Q: What is the target, and what is set against it?
A: The target is a DUF2325 domain-containing protein from Bacillus. The binder is an antibody Fv, one heavy and one light variable domain. Every structure here is modelled, and every verdict on binding is a computed estimate made from the interface, not a measurement.

Target sequence: MNIAIIGGINVKRNIKKIEAEYNCRLLIDDGLGCKKKRIYKKMVQESDVIVMRTSGISHLSMETVKDLAKSLNRPLVFTSNMGGFKSVLTLCQEKLAEERGN
Starting design, heavy then light: VH: QVQLVQSGAEVKKPGSSVKVSCKASGGTIKKLIIGWVRQAPGQGLEWVGSVTVSRGTTNYARKFQGRVTITADKSSNIAYMELTSLRFEDTAVYYCARTLQLQPFGVPGRIHYFMDVWGQGTTVTVSS VL: QSALTQPPSASGSPGQSVTISCTGTYNDVERFYSVSWYQQHAGKVPKLMIFEVNLPKSGVPDRFSGSKSGNTASLTVSGLQAEDEADYYCSSNEDSSTITVFGGGTKLTVL

This is the structural model for those sequences.
Amino acid sequence: MNIAIIGGINVKRNIKKIEAEYNCRLLIDDGLGCKKKRIYKKMVQESDVIVMRTSGISHLSMETVKDLAKSLNRPLVFTSNMGGFKSVLTLCQEKLAEERGN
Amino acid sequence: QVQLVQSGAEVKKPGSSVKVSCKASGGTIKKLIIGWVRQAPGQGLEWVGSVTVSRGTTNYARKFQGRVTITADKSSNIAYMELTSLRFEDTAVYYCARTLQLQPFGVPGRIHYFMDVWGQGTTVTVSS
Amino acid sequence: QSALTQPPSASGSPGQSVTISCTGTYNDVERFYSVSWYQQHAGKVPKLMIFEVNLPKSGVPDRFSGSKSGNTASLTVSGLQAEDEADYYCSSNEDSSTITVFGGGTKLTVL
Repeated sequence: MNIAIIGGINVKRNIKKIEAEYNCRLLIDDGLGCKKKRIYKKMVQESDVIVMRTSGISHLSMETVKDLAKSLNRPLVFTSNMGGFKSVLTLCQEKLAEERGN
Repeated sequence: QVQLVQSGAEVKKPGSSVKVSCKASGGTIKKLIIGWVRQAPGQGLEWVGSVTVSRGTTNYARKFQGRVTITADKSSNIAYMELTSLRFEDTAVYYCARTLQLQPFGVPGRIHYFMDVWGQGTTVTVSS
Repeated sequence: QSALTQPPSASGSPGQSVTISCTGTYNDVERFYSVSWYQQHAGKVPKLMIFEVNLPKSGVPDRFSGSKSGNTASLTVSGLQAEDEADYYCSSNEDSSTITVFGGGTKLTVL
């Protein structure tokens, strides 16, 4: 499963360790600045789920990613949690499980 | 937040039947999977079965096949478990639980089911 | 008709780490691919602690962790506290269905 995580200023460099422990691939961007539409499009295209960490993300980046996720029919999960990647992965799976229904 | 509230304790004779109810509040059961787990005195957890409410489909543990019927009433927001031909060994606490599903990381094509919200339990005693 | 084997008991002193094992009958990832862990205090309802092998349910203390290697899953409780004294059950699913199997349970005693 490929997971895009957008937003969060202090991303740790232990991405490979988290990917190995949780059998996933992380695509990460700090969610700041402008002119990132091409980067975000590639991230959304390559991902199975998009997580937006709403603290620290620019309004422009948030709207751009929302539009891309909707147009490409990708699940989009919001969180204000700025904890480590383990807690983000937990929230991601909890929200996806609750939203799927049956 | 969804909460599950179960019917009260029951005392039954061998050979009879019991029907335990599980009412959801704070949400609808229409999109839920409701699982049933029992625990005999001093024993471990034993899965009984489930209903996928939206489709009405059921799964039952092999041990209970033919004696258990699990149903749900979307309009009343209540799930039921009925166990027939009761034996002394059926004396247990019966729990209902919301069962969630997800696709596990790194195992494509697989579904993980787990129970995150539990009812308070219903004690069923089978006694002469 | 999978079975999950747990030790009947485990113990440790406050501040130590204790690991509880859960061994399946299948030894390939496709058959024993995921596990959840439940805690049950005496007279209480079960509580989900860990799902998908190693994801702690929100609100569960960080001292609870899960892992899996081959057909054996493990729950590790580090920094053991008195309130961790409880029964612990692992569970898994058959063939990507809601059919669920529980381990026999492990009584964790804090000395």

Q: How does the starting design sit?
A: Residues are numbered straight along each chain. The modelled Fv lies against a target helix running from about Lys86 to Arg100, and also reaches target Met1, Glu21 to Asn23, and Asn102. In CDR-H3, heavy Phe105 packs among target Met1, Ile3, Tyr22, Leu89 and Gln93, while heavy Arg98 forms a salt bridge with target Glu98. Heavy Lys31 and Ser54 hydrogen-bond to target Asn102. From CDR-L2, light Leu55 packs on target Tyr22, Leu89 and Gln93, and light Lys57 pairs with target Glu94.

## Round 1: heavy 31 and 105, light 55 and 57

Q: If histidine in place of heavy Lys31, tyrosine in place of heavy Phe105, asparagine in place of light Leu55 and histidine in place of light Lys57 were the only differences from the incumbent, would predicted binding remain the same?
A: No, it would decrease sharply, so the incumbent stays. The model gives no trustworthy placement for the new side chains, so only the old contacts can guide us. One likely factor is charge: light Lys57 forms a salt bridge with target Glu94, and histidine is mostly neutral. The four substitutions arrive together, so none can be blamed alone.

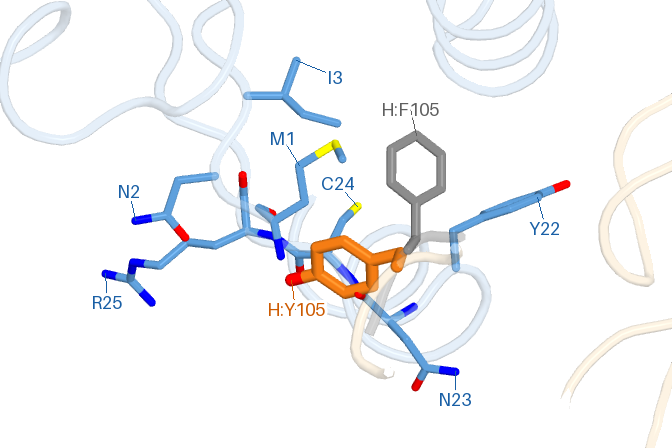
Tyrosine in place of heavy Phe105, laid onto the earlier pose near target Met1, Ile3, Tyr22 and Asn23; old side chain gray, new one orange, target residues blue. In every panel, a dashed line is a polar contact in that particular model; the text counts only contacts that most of the models share.

## Round 2: heavy 33, light 51

Q: I was wondering whether you might tell me if leucine in place of heavy Ile33, together with tyrosine in place of light Phe51, makes this a weaker binder of the target.
A: Yes, a much weaker one, by prediction, and the incumbent stays. Heavy Ile33, in CDR-H1, packs on target Asn102. Light Phe51, a framework residue, packs on target Thr90, Gln93 and Glu94. Both substitutions are modest in size, and the new pose is too uncertain to read, so the contacts don't explain so large a drop.

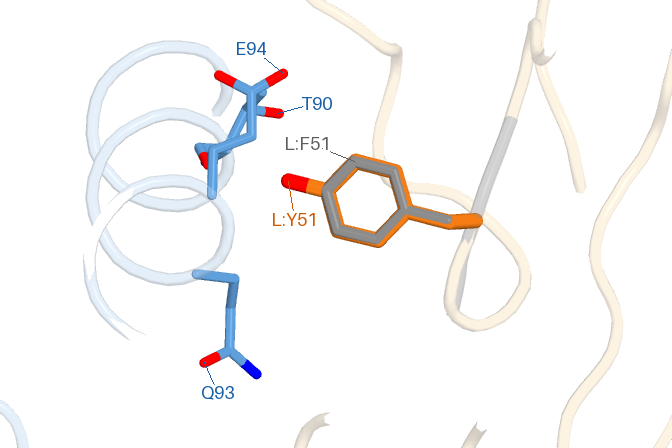
Tyrosine in place of light Phe51, laid onto the earlier pose beside target Thr90, Gln93 and Glu94.

## Round 3: heavy 31, 101 and 105

Q: Say what arginine in place of heavy Lys31, lysine in place of heavy Gln101 and leucine in place of heavy Phe105 do, together, to the interaction with the target.
A: They loosen it, by prediction, and the incumbent stays. Heavy Lys31 holds target Asn102 through its backbone, and heavy Gln101 hydrogen-bonds to the same residue. Leucine at 105 is still greasy but smaller than phenylalanine and has no ring. With no dependable view of the new contacts, the cause stays open.

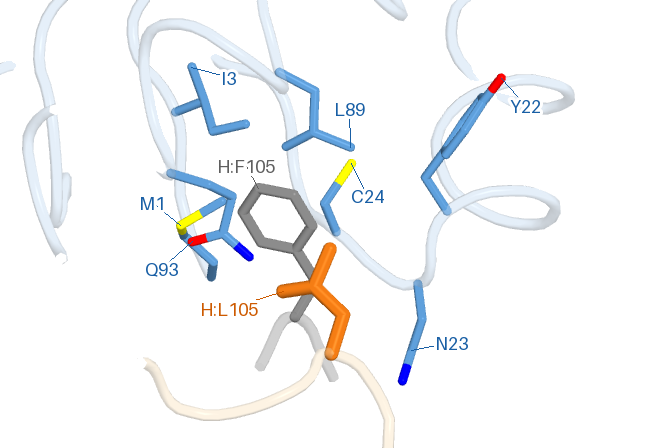
Leucine in place of heavy Phe105, with target Met1, Ile3, Tyr22, Leu89 and Gln93.

## Round 4: heavy 54 and 104

Q: Thinking about leucine in place of heavy Ser54 and tyrosine in place of heavy Pro104. Worth it?
A: Probably not; binding is predicted to fall a long way, and the incumbent stays. The side chain of heavy Ser54, in CDR-H2, hydrogen-bonds to the backbone of target Asn102. Leucine's side chain cannot, which may be part of the cost. Heavy Pro104 only grazes target Gln93, and how the bulkier tyrosine would settle there is unclear.

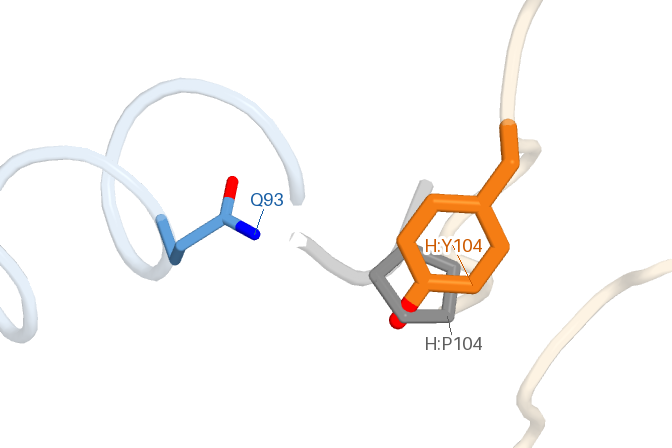
Tyrosine in place of heavy Pro104, laid onto the earlier pose near target Gln93.

## Round 5: heavy 103

Q: Rate isoleucine in place of heavy Gln103: helps, hurts, or neutral?
A: Helps, by prediction, and it is carried forward as the new incumbent. This CDR-H3 residue keeps its backbone hydrogen bond to target Gln93, and its side chain now packs on target Met1 and Arg100. Since nothing else changes, the gain belongs to this substitution. A greasy side chain probably suits Met1 better than a polar one does in this setting.

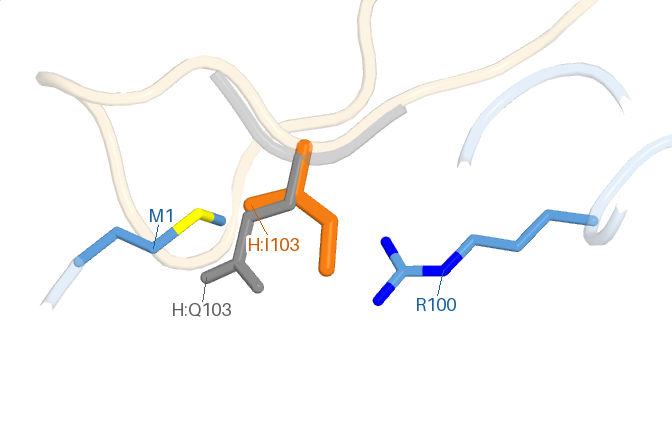
Isoleucine in place of heavy Gln103, with target Met1 and Arg100.

## Round 6: heavy 101 and 106

Q: If lysine in place of heavy Gln101 and arginine in place of heavy Gly106 were the only differences from the incumbent, would predicted binding remain the same?
A: No, it would increase, and both substitutions are kept. Heavy Gly106 merely brushes target Tyr22 and Asn23; arginine there packs on Tyr22 and forms a salt bridge with target Glu21. Opposite charges meeting is a plausible source of the gain. Heavy Lys101 still packs on target Arg100 and adds a backbone hydrogen bond to it. Elsewhere, the salt bridge from heavy Arg98 to target Glu98 is lost. The two substitutions are not separated.

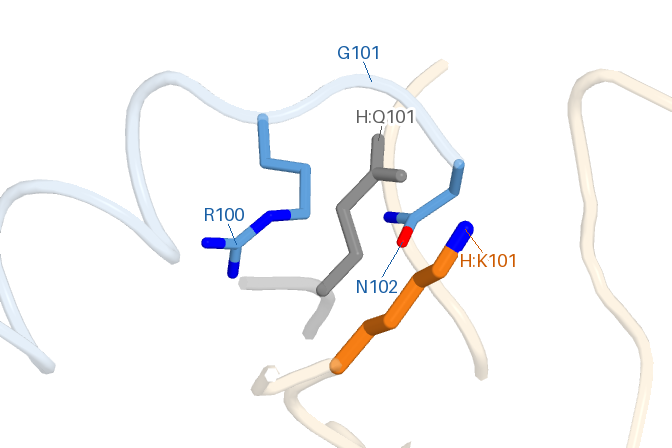
Lysine in place of heavy Gln101, with target Arg100, Gly101 and Asn102.

## Round 7: heavy 31, 100 and 105

Q: I was wondering whether you might tell me if arginine in place of heavy Lys31, arginine in place of heavy Leu100 and leucine in place of heavy Phe105 make this a weaker binder of the target.
A: Yes, a weaker binder is predicted, and the incumbent stays. Heavy Arg31 packs on target Gly101 but loses the backbone bond to Asn102. Heavy Arg100 leaves target Ala97 and hydrogen-bonds to the backbone of Asn102. Heavy Leu105 drops target Ile3 yet gains a backbone bond to Asn23. Gains and losses are mixed, and they don't account for the result.

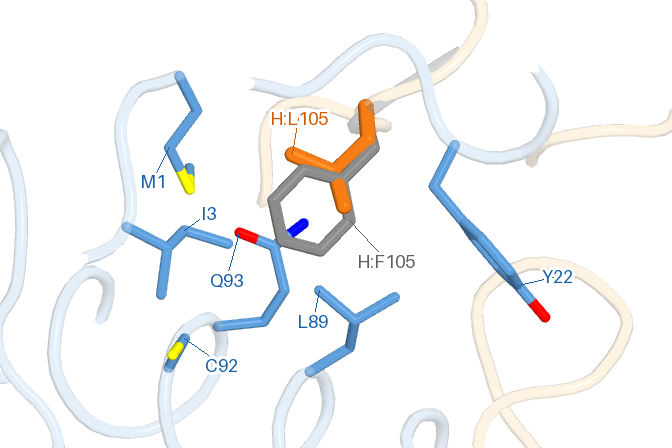
Leucine in place of heavy Phe105, with target Met1, Ile3, Tyr22, Leu89 and Gln93.

## Round 8: heavy 31, 52 and 102, light 55

Q: Say what tyrosine in place of heavy Lys31, glycine in place of heavy Thr52, glutamine in place of heavy Leu102 and glutamine in place of light Leu55 do to the interaction with the target.
A: They loosen it greatly, by prediction, and the incumbent stays. Heavy Leu102 packs on target Gln93, and light Leu55 on target Tyr22, Lys86 and Leu89. Putting polar glutamine in both greasy spots is a likely part of the trouble. Heavy Thr52 also gives up its side chain, which packs on target Asn102. The new pose can't be relied on, and the shares can't be divided.

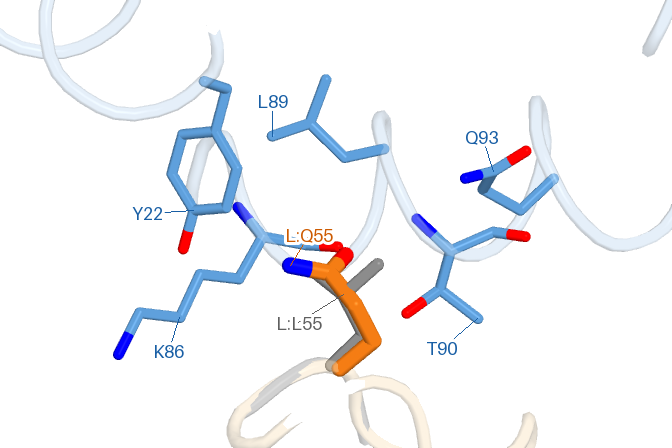
Glutamine in place of light Leu55, laid onto the earlier pose near target Tyr22, Lys86, Leu89 and Gln93.

## Round 9: heavy 105, light 55

Q: Thinking about tyrosine in place of heavy Phe105 and phenylalanine in place of light Leu55. Worth it?
A: Probably not; a large fall in binding is predicted, and the incumbent stays. Heavy Phe105 sits among target Met1, Ile3, Tyr22, Leu89 and Gln93, where tyrosine's added hydroxyl may be unwelcome. Light Leu55 meets target Tyr22, Lys86 and Leu89, and phenylalanine is bulkier. No firm pose shows which matters more.

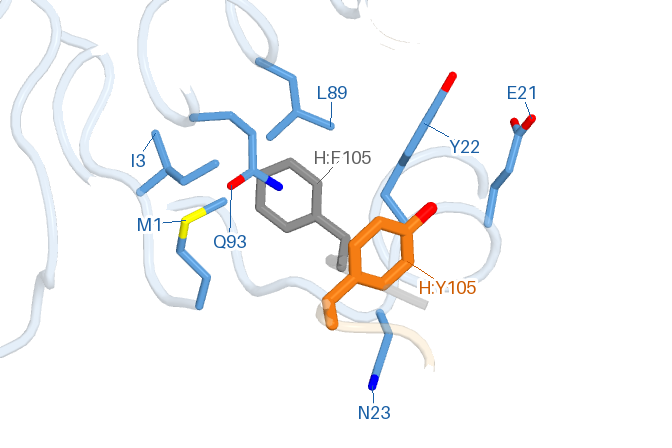
Tyrosine in place of heavy Phe105, with target Met1, Ile3, Tyr22, Asn23 and Leu89.

## Round 10: heavy 100 and 105, light 53

Q: Rate arginine in place of heavy Leu100, leucine in place of heavy Phe105 and leucine in place of light Val53: helps, hurts, or neutral?
A: Helps, by prediction, and all three are carried forward. Heavy Leu105 packs on target Met1 and Leu89 and adds a backbone bond to Asn23. Heavy Arg100 gives up packing on Ala97 and passes close to target Glu94 and Glu98, whose negative charge may favor it. Light residue 53 has no steady contact before or after. Several contacts with target Asn102 are lost, so the gain is only partly explained, and no single substitution earns it.

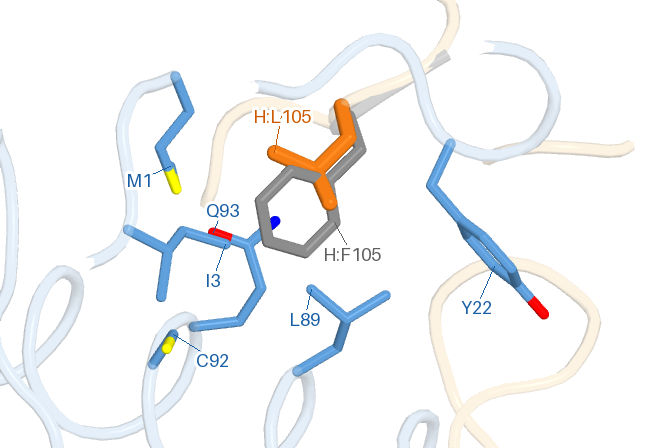
Leucine in place of heavy Phe105, with target Met1, Ile3, Tyr22, Leu89 and Gln93.

## Round 11: light 52 and 58

Q: If phenylalanine in place of light Glu52 and arginine in place of light Ser58 were the only differences from the incumbent, would predicted binding remain the same?
A: No, it would decrease sharply, and the incumbent stays. Both CDR-L2 residues hydrogen-bond to the target helix, light Glu52 to Gln93 and light Ser58 to Glu94. Phenylalanine's side chain cannot hydrogen-bond in that way, a probable loss. Arginine's charge ought to suit Glu94, but its placement is unresolved.

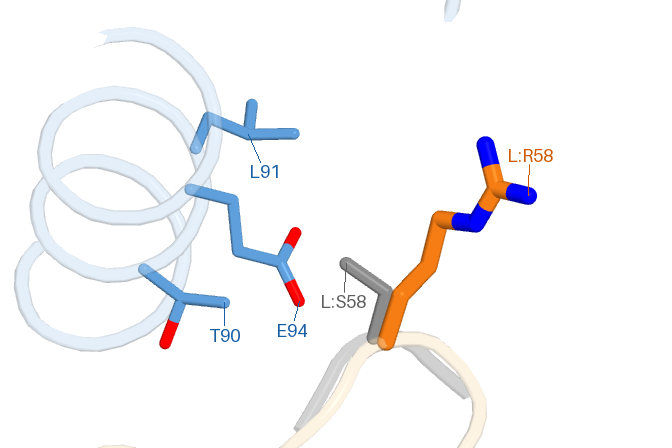
Arginine in place of light Ser58, laid onto the earlier pose near target Thr90, Leu91 and Glu94.

## Round 12: heavy 99, 104 and 106

Q: I was wondering whether you might tell me if serine in place of heavy Thr99, phenylalanine in place of heavy Pro104 and valine in place of heavy Arg106 make this a weaker binder of the target.
A: Yes, a much weaker binder is predicted, and the incumbent stays. Heavy Arg106 packs on target Glu21 and Tyr22; valine is shorter and uncharged, so it probably serves poorly beside Glu21. Heavy Thr99 has no steady target contact, and heavy Pro104 only skims Gln93. The new contacts are not clear enough to apportion the loss.

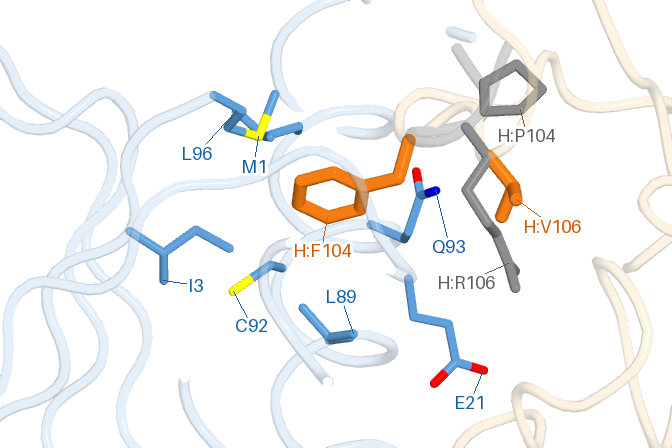
Phenylalanine in place of heavy Pro104 and valine in place of heavy Arg106, with target Met1, Glu21, Leu89 and Gln93.

## Round 13: heavy 29, 31, 55 and 103

Q: Say what serine in place of heavy Ile29, arginine in place of heavy Lys31, aspartate in place of heavy Arg55 and glutamine in place of heavy Ile103 do to the interaction with the target.
A: They tighten it, by prediction, and all four are kept. Heavy Arg31 now makes a backbone-to-backbone hydrogen bond with target Gly101, a sensible way to hold a residue with no side chain. Heavy Ser29 just touches Gly101 and Asn102, and heavy residue 55 has no steady contact either way. Heavy Gln103, back again, keeps the backbone bond to target Gln93. The gain belongs to the group.

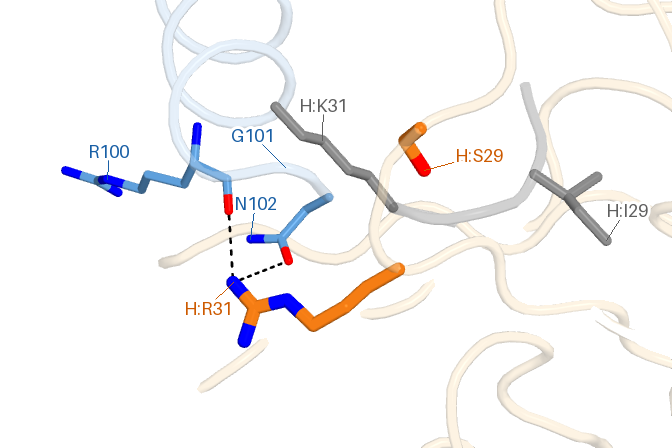
Arginine in place of heavy Lys31 and serine in place of heavy Ile29, with target Arg100, Gly101 and Asn102.

## Round 14: heavy 29, 101 and 105

Q: Thinking about tyrosine in place of heavy Ser29, serine in place of heavy Lys101 and proline in place of heavy Leu105. Worth it?
A: Probably not; binding is predicted to fall a long way, and the incumbent stays. Heavy Pro105 keeps target Met1 and the backbone bond to Asn23 but loses Leu89 and Gln93, perhaps because proline is smaller and more rigid than leucine. Heavy Ser101 no longer packs on Asn102, and heavy Tyr29 only touches Gly101. Some new contacts form elsewhere, evidently without making up the loss.

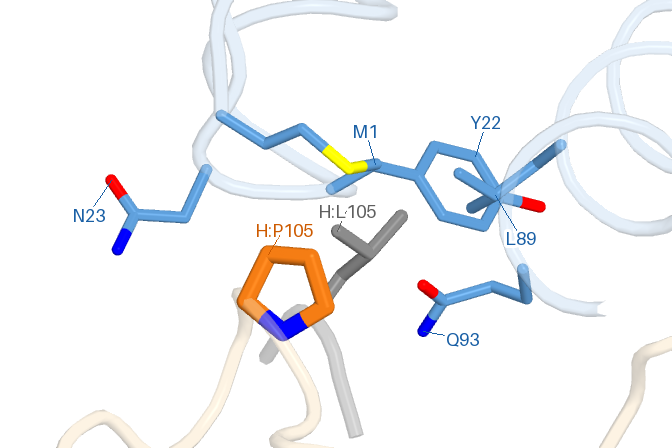
Proline in place of heavy Leu105, with target Met1, Tyr22, Asn23, Leu89 and Gln93.

## Round 15: heavy 100, 105 and 107, light 32

Q: Rate leucine in place of heavy Arg100, phenylalanine in place of heavy Leu105, alanine in place of heavy Val107 and isoleucine in place of light Phe32: helps, hurts, or neutral?
A: Hurts, and badly, by prediction; the incumbent stays. Heavy Phe105 regains target Ile3 and Tyr22 but gives up the backbone bond to Asn23. Heavy Leu100 packs on Ala97, but its side chain cannot replace arginine's hydrogen bond to the backbone of Asn102, a likely cost. Heavy 107 and light 32 have no steady target contact. The causes remain tangled.

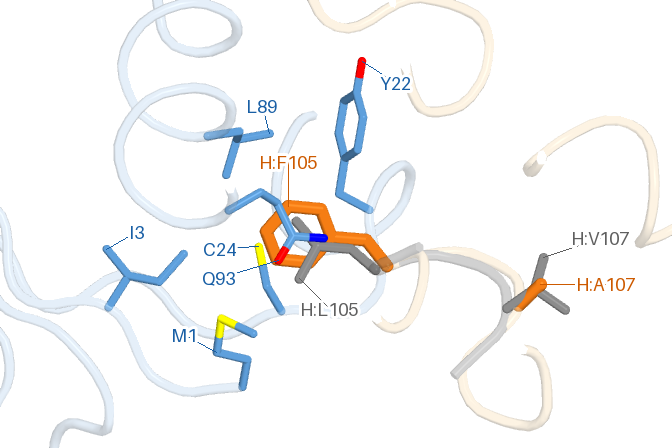
Phenylalanine in place of heavy Leu105 and alanine in place of heavy Val107, with target Met1, Ile3, Tyr22, Leu89 and Gln93.

## The final design

Q: Which design ends up best?
A: The one from round 13, predicted to bind far better than the starting design. Whether it binds in reality is unknown.

Final design, heavy then light: VH: QVQLVQSGAEVKKPGSSVKVSCKASGGTSKRLIIGWVRQAPGQGLEWVGSVTVSDGTTNYARKFQGRVTITADKSSNIAYMELTSLRFEDTAVYYCARTRKLQPLRVPGRIHYFMDVWGQGTTVTVSS VL: QSALTQPPSASGSPGQSVTISCTGTYNDVERFYSVSWYQQHAGKVPKLMIFELNLPKSGVPDRFSGSKSGNTASLTVSGLQAEDEADYYCSSNEDSSTITVFGGGTKLTVL

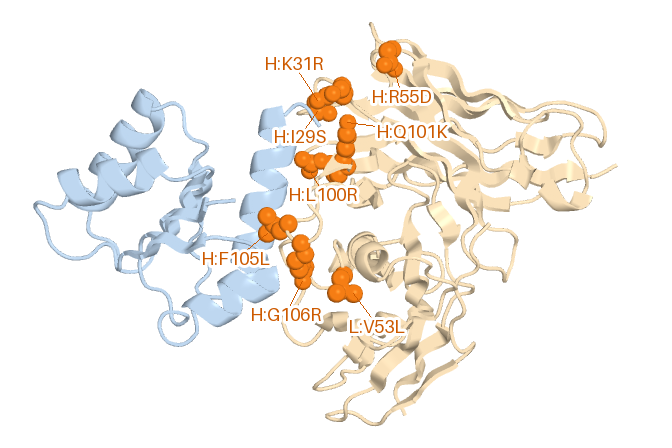
The whole final complex, target pale blue and binder pale orange, with side chains that differ from the start as orange spheres.

## What this target wants

Q: Which positions carry the interface, and what does each need?
A: The predictions favor a greasy, non-aromatic leucine at heavy 105 in the final setting, against target Met1, Leu89 and Gln93, though phenylalanine serves there earlier. They favor positive charge at heavy 106, beside target Glu21, and arginine at heavy 100, reaching Asn102. Heavy Lys101 packs on Asn102, and heavy Arg31 holds Gly101 through its backbone, though arginine at 31 also appears in losing groups. At heavy 103 the steady feature is the backbone bond to target Gln93: isoleucine gains alone, yet glutamine returns within a gaining group. On the light chain, Leu55 packs on target Lys86 and Leu89, Glu52 bonds to Gln93, and Lys57 pairs with Glu94.

Q: And what is best avoided?
A: The predictions disfavor groups with tyrosine or proline at heavy 105, an aromatic at heavy 104, valine at heavy 106, or asparagine, glutamine or phenylalanine at light 55. Each was tried only alongside other substitutions, so these are cautions, not proofs. Only isoleucine at heavy 103 was tested by itself.